Antibody variants against the phosphocarrier protein HPr

The starting design is an antibody Fv that sits across helices and neighbouring strands of the phosphocarrier protein HPr from Mollicutes. Every structure and binding effect described here is predicted by computation, not measured.

HPr sequence: MAKFSAIITDKVGLHARPASVLAKEASKFSSNITIIANEKQGNLKSIMNVMAMAIKTGTEITIQADGNDADQAIQAIKQTMIDTALIQG

Starting design: VH: EVQLVQSGAEVKKPGSSVKVSCKASGGSSRFQLISWVRQAPGQGLEWMGVILTGLDFINYAQKFQGRVTITADESTSTAYMELSSLRSEDTAVYYCARSNDGEQGVPDAWYWGQGTLVTVSS VL: NFMLTQPHSVSESPGKTVTISCTRSSGSINFGKVQWYQQRPGSAPTTVIYDENKRPSGVPDRFSGSIDSSSNSASLTISGLKTEDEADYYCQSIDDNPESLVFGGGTKLTVL

Backbone model:
Amino acid sequence: MAKFSAIITDKVGLHARPASVLAKEASKFSSNITIIANEKQGNLKSIMNVMAMAIKTGTEITIQADGNDADQAIQAIKQTMIDTALIQG
Amino acid sequence: EVQLVQSGAEVKKPGSSVKVSCKASGGSSRFQLISWVRQAPGQGLEWMGVILTGLDFINYAQKFQGRVTITADESTSTAYMELSSLRSEDTAVYYCARSNDGEQGVPDAWYWGQGTLVTVSS
Amino acid sequence: NFMLTQPHSVSESPGKTVTISCTRSSGSINFGKVQWYQQRPGSAPTTVIYDENKRPSGVPDRFSGSIDSSSNSASLTISGLKTEDEADYYCQSIDDNPESLVFGGGTKLTVL
């Protein structure tokens, strides 16, 4: 199990375009990947699940991966969030 | 401020197809999550499928897989739902609904079109 | 895949309070956010509660939503009932496998 936490700095929040990019990246890995925010959790591989969480600017999120490729998944997802300016690098 | 206007009522014969349109106005976001939901007379709401415009995401309810096609034309802000091989059980009001993928925020509430009655009779 | 179960009908007098339940059959009610829709006869649904307990602009504060994790359910509460509240009410959640919207069966509210 691997995880990291960060604060969403995108001015719109975790909206459709970055949610789509994250879901596609997460889907490359076999690990179960969960996004946790505001006492709710969702499947990061699901565009609809992520969008439904309505994560706003300034929200602290935790990404958690469980599986054989969990360390690789966390590194890739963190980099994707930096590359899409969802969080600061 | 988002307004959804659907095409008019249709009467169809069994075995034919119907294509319902849903035109959005008032919004500024290019990335819209648009869902199709139907309601047979006296029945509840039944989800048919969803498209996320601009991102090549489409998903259909298992019940309608193979019979339903959802498309969108971003240049006209219009989504379409086509249902083929119609049966009398497909008689229903068909709604489009759009999640507000905000110019200023994340999706939250769904906004519904006025509905399109499709009657399938022999 | 899961179901959302609502009572078929409820009734109550003007000025009173009614609660409509929405019970999730498998998996946690806290997974995915719950929405509530009002549908008057002959009209399209309109959202009265999103994100479990939030009201869109124009929805009176006598409409409220809540979650009860111990019973794995969501509730819509309408206080100070008015005759205009007579409608069908649907809860809705999201499944992630497959990605889908799941609707409750609906509850007919009668205001007598």

Antibody residues are marked HC (heavy chain) or LC (light chain), and unmarked residues belong to HPr. Numbering is sequential along each chain.

HC Phe57, LC Ile94 and LC Leu101 gather around HPr Met48, while HC Leu33 and HC Pro107 meet Met51. HC Leu55 and HC Phe31 cover Ala16 and Arg17, and LC Glu99 hydrogen-bonds to Ser46 and the Met48 backbone. This design is the first incumbent. Each mutant is built on the incumbent and compared with it, and only edits that improve on it carry forward.

What does HC Leu55Trp do in CDR-H2?

Result: The mutant ranks worse. Leucine rests against Ala16, but the tryptophan cannot be placed reliably, so its contacts offer no explanation.

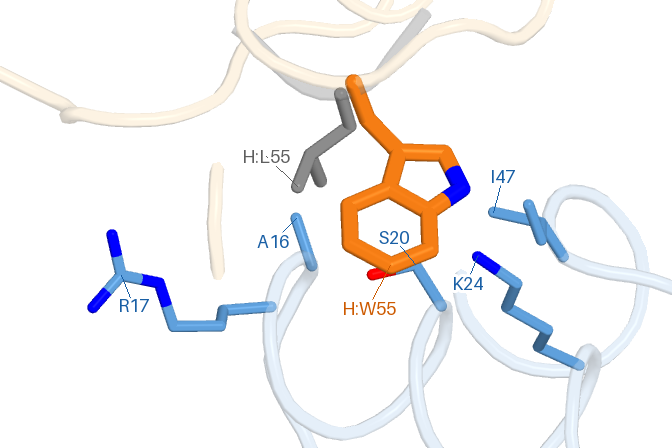
HC Leu55Trp near Ala16, Arg17 and Ser20, with the old side chain gray, the new one orange and HPr residues blue. Dashes in these pictures mark polar contacts in a single prediction; a bond that most other predictions lack is treated as absent in the text.

How does LC Phe31Ser fare in CDR-L1?

Result: It scores above the start and becomes the incumbent. The ring's contact with Gly42 gives way to a faint one with Asn49. Elsewhere, HC Leu52 and HC Asp101 reach Ala16 and HC Glu103 reaches Val12, while HC Val106 and HC Pro107 lose contacts. The gain may come from this heavy-chain rearrangement more than from serine itself.

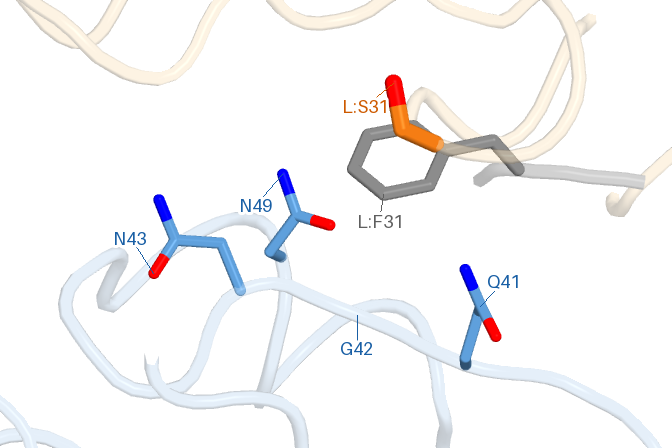
LC Phe31Ser beside Gln41, Gly42, Asn43 and Asn49.

What follows from HC Leu52Phe/LC Asn30Gly?

Result: Computed binding goes down. HC Leu52 lies against Ala16 and Met51, whereas phenylalanine meets Ile47, and the backbone bond from HC Asp101 to Ala16 disappears. Glycine removes only a slight touch on Gln41. The ring may fit poorly, though the edits are not separated.

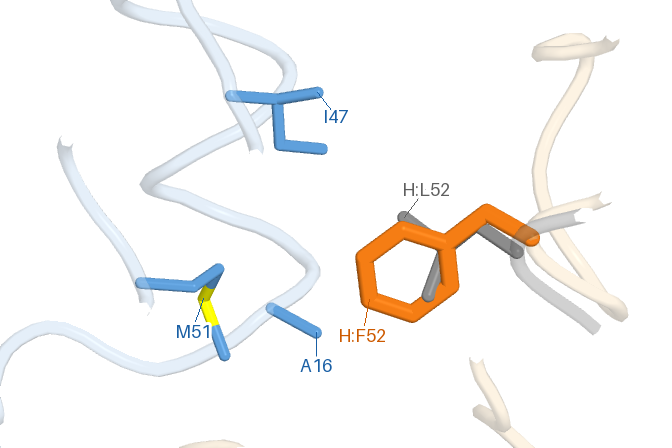
HC Leu52Phe with Ala16, Ile47 and Met51.

Where does HC Asp108Thr/LC Asp96Thr rank?

Result: It ranks better, and both edits carry forward. HC Asp108 only grazes Ala52, but threonine sits against it and hydrogen-bonds to its backbone. LC Thr96 keeps contact with Ser46 while giving up the aspartate's bond to Asn43. Threonine is cheaper to bury than a carboxylate, which may suit these uncharged patches, but neither edit can take sole credit.

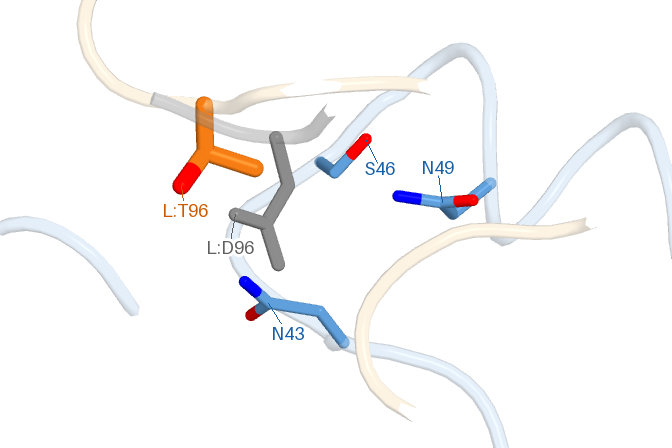
LC Asp96Thr with Asn43, Ser46 and Asn49.

What is the effect of HC Phe31Asp/LC Ile94Val?

Result: The pair underperforms in silico. Aspartate trades the ring's contact with Ala16 for a salt bridge to Arg17. Valine still reaches Met48 but no longer Asn49, and HC Asp101 loses its bond to Ala16. The salt bridge apparently does not repay these losses.

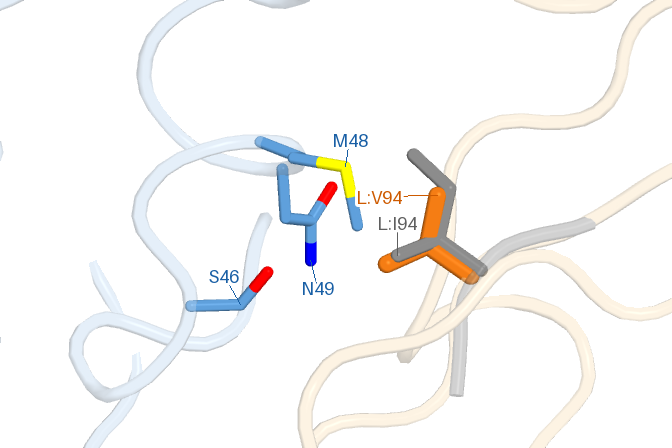
LC Ile94Val beside Ser46, Met48 and Asn49.

Does HC Asn100Leu in CDR-H3 change the ranking?

Result: The mutant is about level with the incumbent, which stays. Both side chains only skim Met51, so the added hydrophobicity seems to find little to bury against.

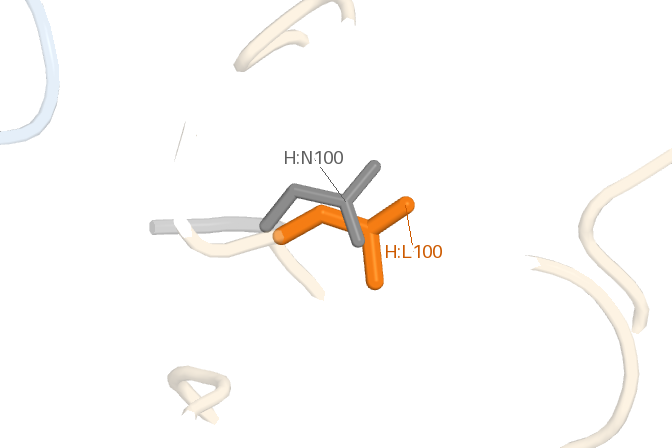
HC Asn100Leu, with no HPr residue close enough to draw.

How does HC Gln104Glu/HC Gly105Glu compare?

Result: It scores far below the incumbent. HC Gln104 lies against Val12 and bonds with it backbone to backbone, whereas its replacement makes no lasting contact. HC Glu105 only brushes Lys56, and HC Thr108 loses Ala52. Added charge or the loss of glycine's flexibility may disturb the loop.

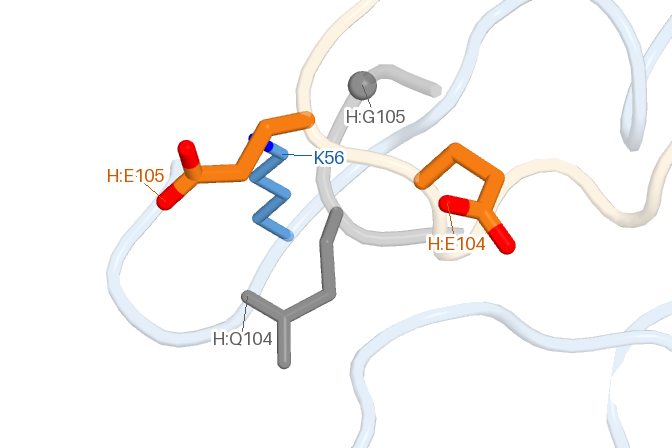
HC Gln104Glu/HC Gly105Glu near Lys56, with the old binder laid onto the new pose.

What happens with HC Asn100Pro/HC Asp101Leu?

Result: Computed binding goes down sharply. Leucine keeps the aspartate's contact with Met51, but its side chain cannot hydrogen-bond to the Ala16 backbone. Proline loses even the asparagine's faint touch on Met51. The pose shifts, and bonds to Val12 and Ala52 go too. Either the missing polar anchor or proline's rigid backbone could be responsible.

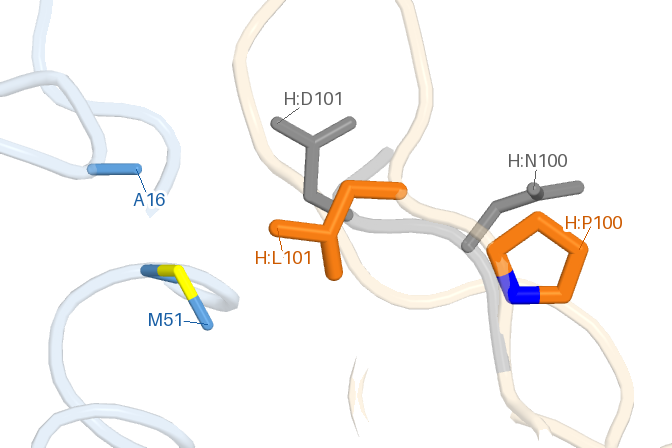
HC Asn100Pro/HC Asp101Leu near Ala16 and Met51, with the old binder laid onto the new pose.

How does LC Ser31Phe/LC Ile94Leu fare?

Result: This mutant outperforms the incumbent in silico and replaces it. The restored phenylalanine keeps serine's backbone bond to Asn49 and spreads over Thr34, Gln41 and Gly42, more widely than at the start. Leucine retains Met48 but lets go of Asn49. Since removing this ring helped earlier, either its value depends on the surrounding residues or the leucine supplies the gain.

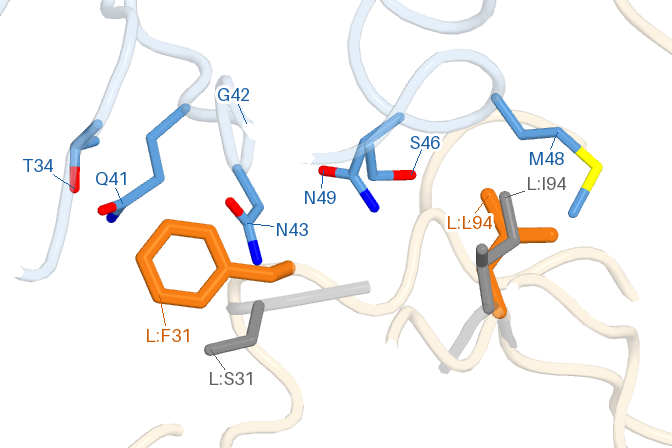
LC Ser31Phe/LC Ile94Leu with Thr34, Gln41, Gly42, Met48 and Asn49.

What comes of HC Leu52Tyr/HC Gly105Glu?

Result: It ranks far worse. Tyrosine adds Ala16 and Ile47 to the leucine's contact with Met51, while glutamate scarcely reaches Ala54. However, HC Leu33 loses Met51, HC Asp101 no longer rests against Ala16, and HC Gln104 loses its bond to Lys11. Both positions have appeared in losing pairs, so either may be at fault.

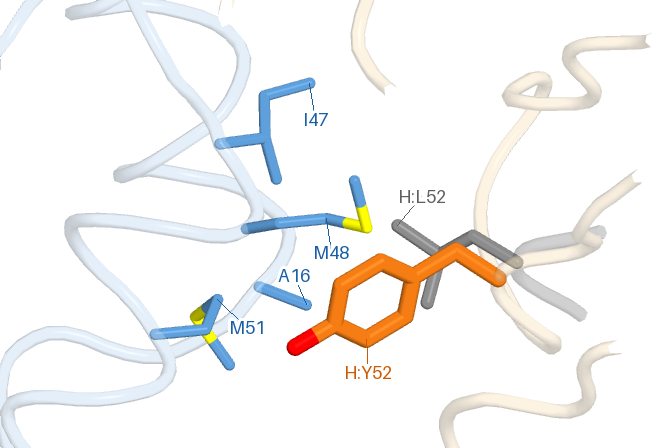
HC Leu52Tyr among Ala16, Ile47, Met48 and Met51.

What does LC Leu101Val do in CDR-L3?

Result: Computed binding is essentially unchanged, and leucine stays. The shorter valine nearly loses Met48, but LC Glu99 gains contact with it, perhaps compensating.

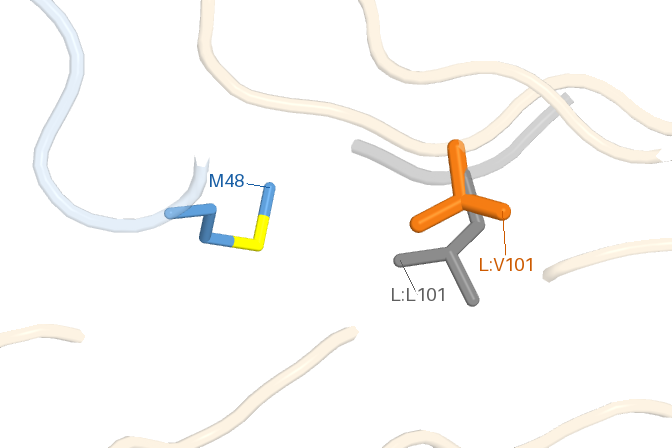
LC Leu101Val beside Met48.

Where does LC Lys33Asn/LC Thr96Glu rank?

Result: The pair scores far below the incumbent. Asparagine keeps Ala52 but lacks the lysine's bond to the Gln41 backbone, and glutamate keeps Asn43 but leaves Ser46. LC Asp51 and LC Asn53 also lose their hydrogen bonds to Lys40. Shorter reach at the first site or a returning carboxylate at the second may unsettle the light chain.

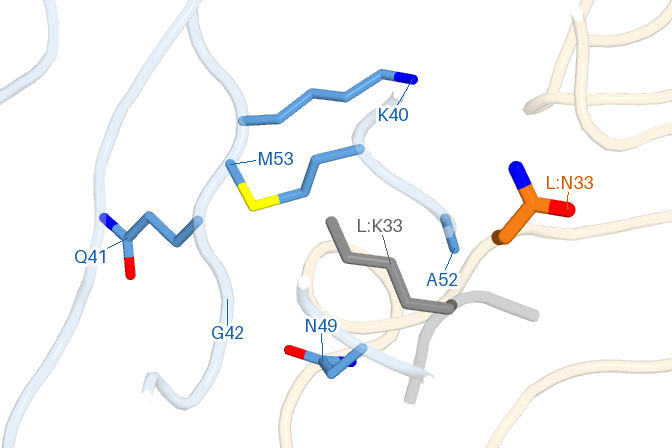
LC Lys33Asn near Lys40, Gln41 and Ala52.

What is the effect of HC Leu33Ile in CDR-H1?

Result: It underperforms in silico by a wide margin. Leucine touches both Met48 and Met51, isoleucine only Met51. HC Leu52 also loses Met51, and HC Phe57 loses Met48. The isomers are alike in size, so branching next to the backbone probably disrupts the fit of this hydrophobic cluster.

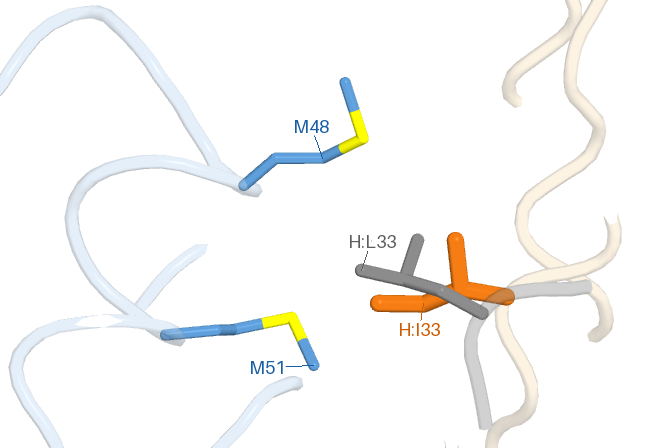
HC Leu33Ile with Met48 and Met51.

How does HC Val50Met compare?

Result: It ranks far worse. Both side chains contact Met48, but with methionine HC Leu33 loses Met51, HC Thr108 loses Ala52 and LC Phe31 loses Thr34. The longer side chain probably overfills a space that valine already fits.

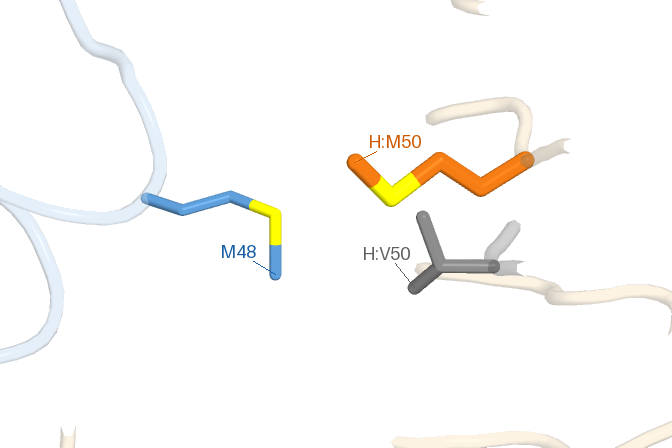
HC Val50Met beside Met48.

What follows from HC Leu55Tyr/HC Gly102Phe?

Result: Computed binding goes down. Tyrosine meets Ser20 in place of Ala16 and Arg17. Phenylalanine settles against Ala54 and Ile55, which glycine hardly reaches, but HC Gln104 loses contacts with Lys11, Val12 and Thr57. Either ring may cost more in displaced contacts than it adds.

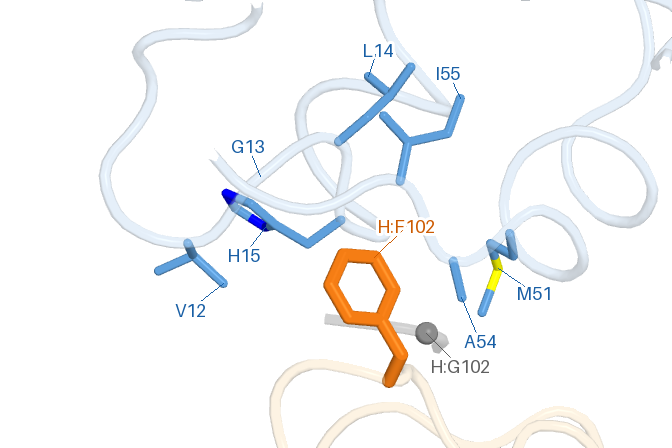
HC Gly102Phe near Val12, Met51, Ala54 and Ile55.

What happens with HC Gly54Asp/HC Thr108Tyr?

Result: The mutant scores far below the incumbent. Aspartate, like glycine, only grazes Arg17 and forms no salt bridge. Tyrosine loses threonine's close fit and hydrogen bond at Ala52, the pose shifts, and CDR-H3 sheds contacts with Lys11, Val12 and Ala16. Crowding by the ring is plausible, though not isolated.

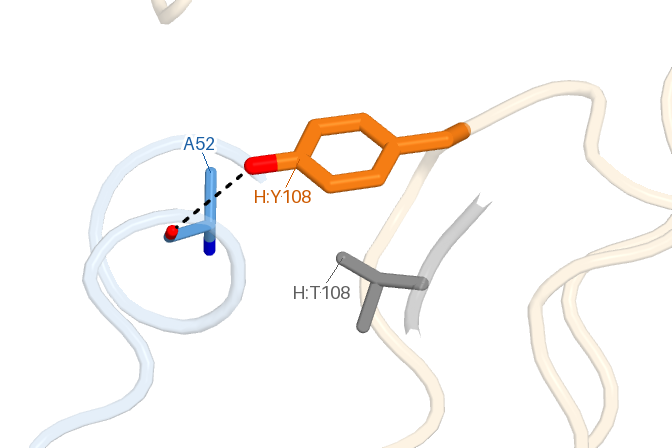
HC Thr108Tyr near Ala52, with the old binder laid onto the new pose.

What does HC Gln104Glu do alone?

Result: It ranks about the same and is not kept. Glutamate gives up Lys11 and Val12, but retains a bond to Thr57 and lies against Lys56. This points to HC Gly105Glu as the likelier problem in their earlier pairing, although the incumbent has since changed.

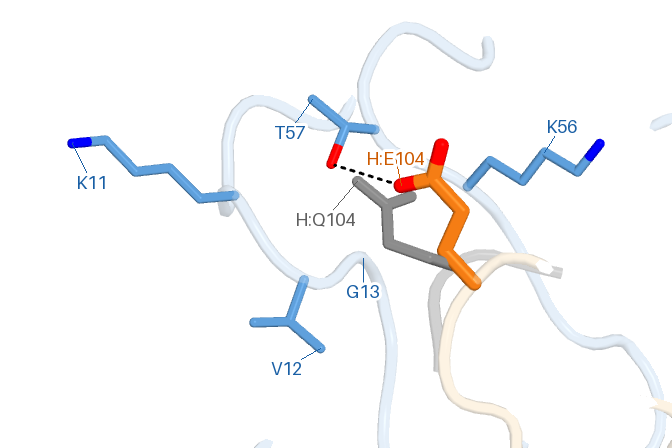
HC Gln104Glu with Lys11, Val12, Lys56 and Thr57.

How does HC Gly105Met/LC Phe31Trp fare?

Result: The pair underperforms in silico. Methionine reaches Leu14, His15, Ala54 and Ile55, well beyond glycine, yet HC Asp101 and HC Gln104 lose contacts with Ala16, Lys11 and Val12. Tryptophan keeps Gln41 and the backbone bond to Asn49 but leaves Thr34 and Gly42. The new contacts seem not to offset those lost.

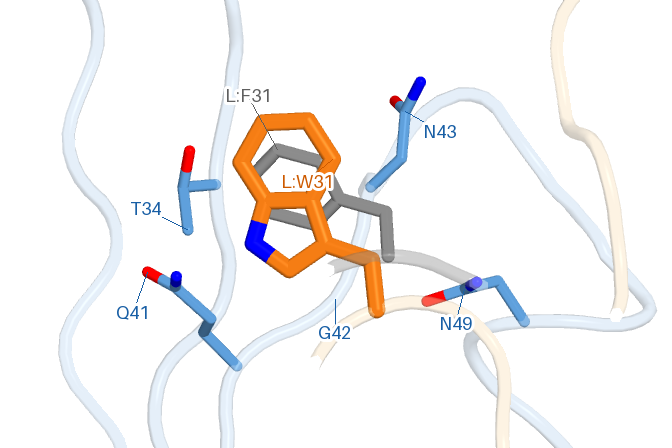
LC Phe31Trp near Thr34, Gln41, Gly42 and Asn49.

The best design overall carries HC Asp108Thr/LC Ile94Leu/LC Asp96Thr, with LC Phe31 restored. It ranks far better than the start, and its interface is predicted with confidence.

Final design: VH: EVQLVQSGAEVKKPGSSVKVSCKASGGSSRFQLISWVRQAPGQGLEWMGVILTGLDFINYAQKFQGRVTITADESTSTAYMELSSLRSEDTAVYYCARSNDGEQGVPTAWYWGQGTLVTVSS VL: NFMLTQPHSVSESPGKTVTISCTRSSGSINFGKVQWYQQRPGSAPTTVIYDENKRPSGVPDRFSGSIDSSSNSASLTISGLKTEDEADYYCQSLDTNPESLVFGGGTKLTVL

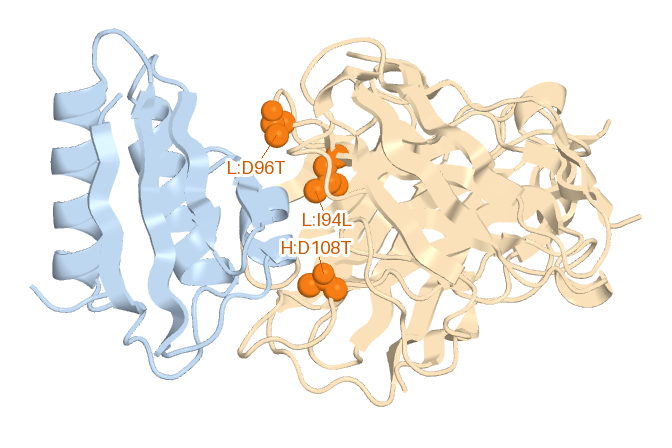
The final complex, with HPr pale blue, the antibody pale orange and side chains that differ from the start as orange spheres.

Against HPr, the predictions favor a closely fitted hydrophobic cluster around Met48 and Met51, made of HC Leu33, HC Val50, HC Leu52, HC Phe57, LC Leu94 and LC Leu101. HC Phe31 and HC Leu55 extend the nonpolar cover to Ala16 and Arg17, and LC Phe31 lies across the strands.

Around that cluster, they favor polar side chains that reach HPr's backbone: HC Asp101 at Ala16, HC Thr108 at Ala52, LC Lys33 at Gln41, and LC Glu99 at Ile47 and Met48. Small, neutral LC Thr96 sits by Ser46, while acidic LC Asp51 and LC Glu52 pair with Lys40. HC Asn100, HC Gln104 and LC Leu101 each tolerate the single edit tried.

The clearest things to avoid are altered branching at HC Leu33 and extra length at HC Val50. With less certainty, since most were tried in pairs, the predictions also disfavor aromatic rings in place of HC Leu52, HC Leu55 or HC Thr108, and replacement of the CDR-H3 glycines. Added bulk that gains contacts locally tends to cost established ones nearby.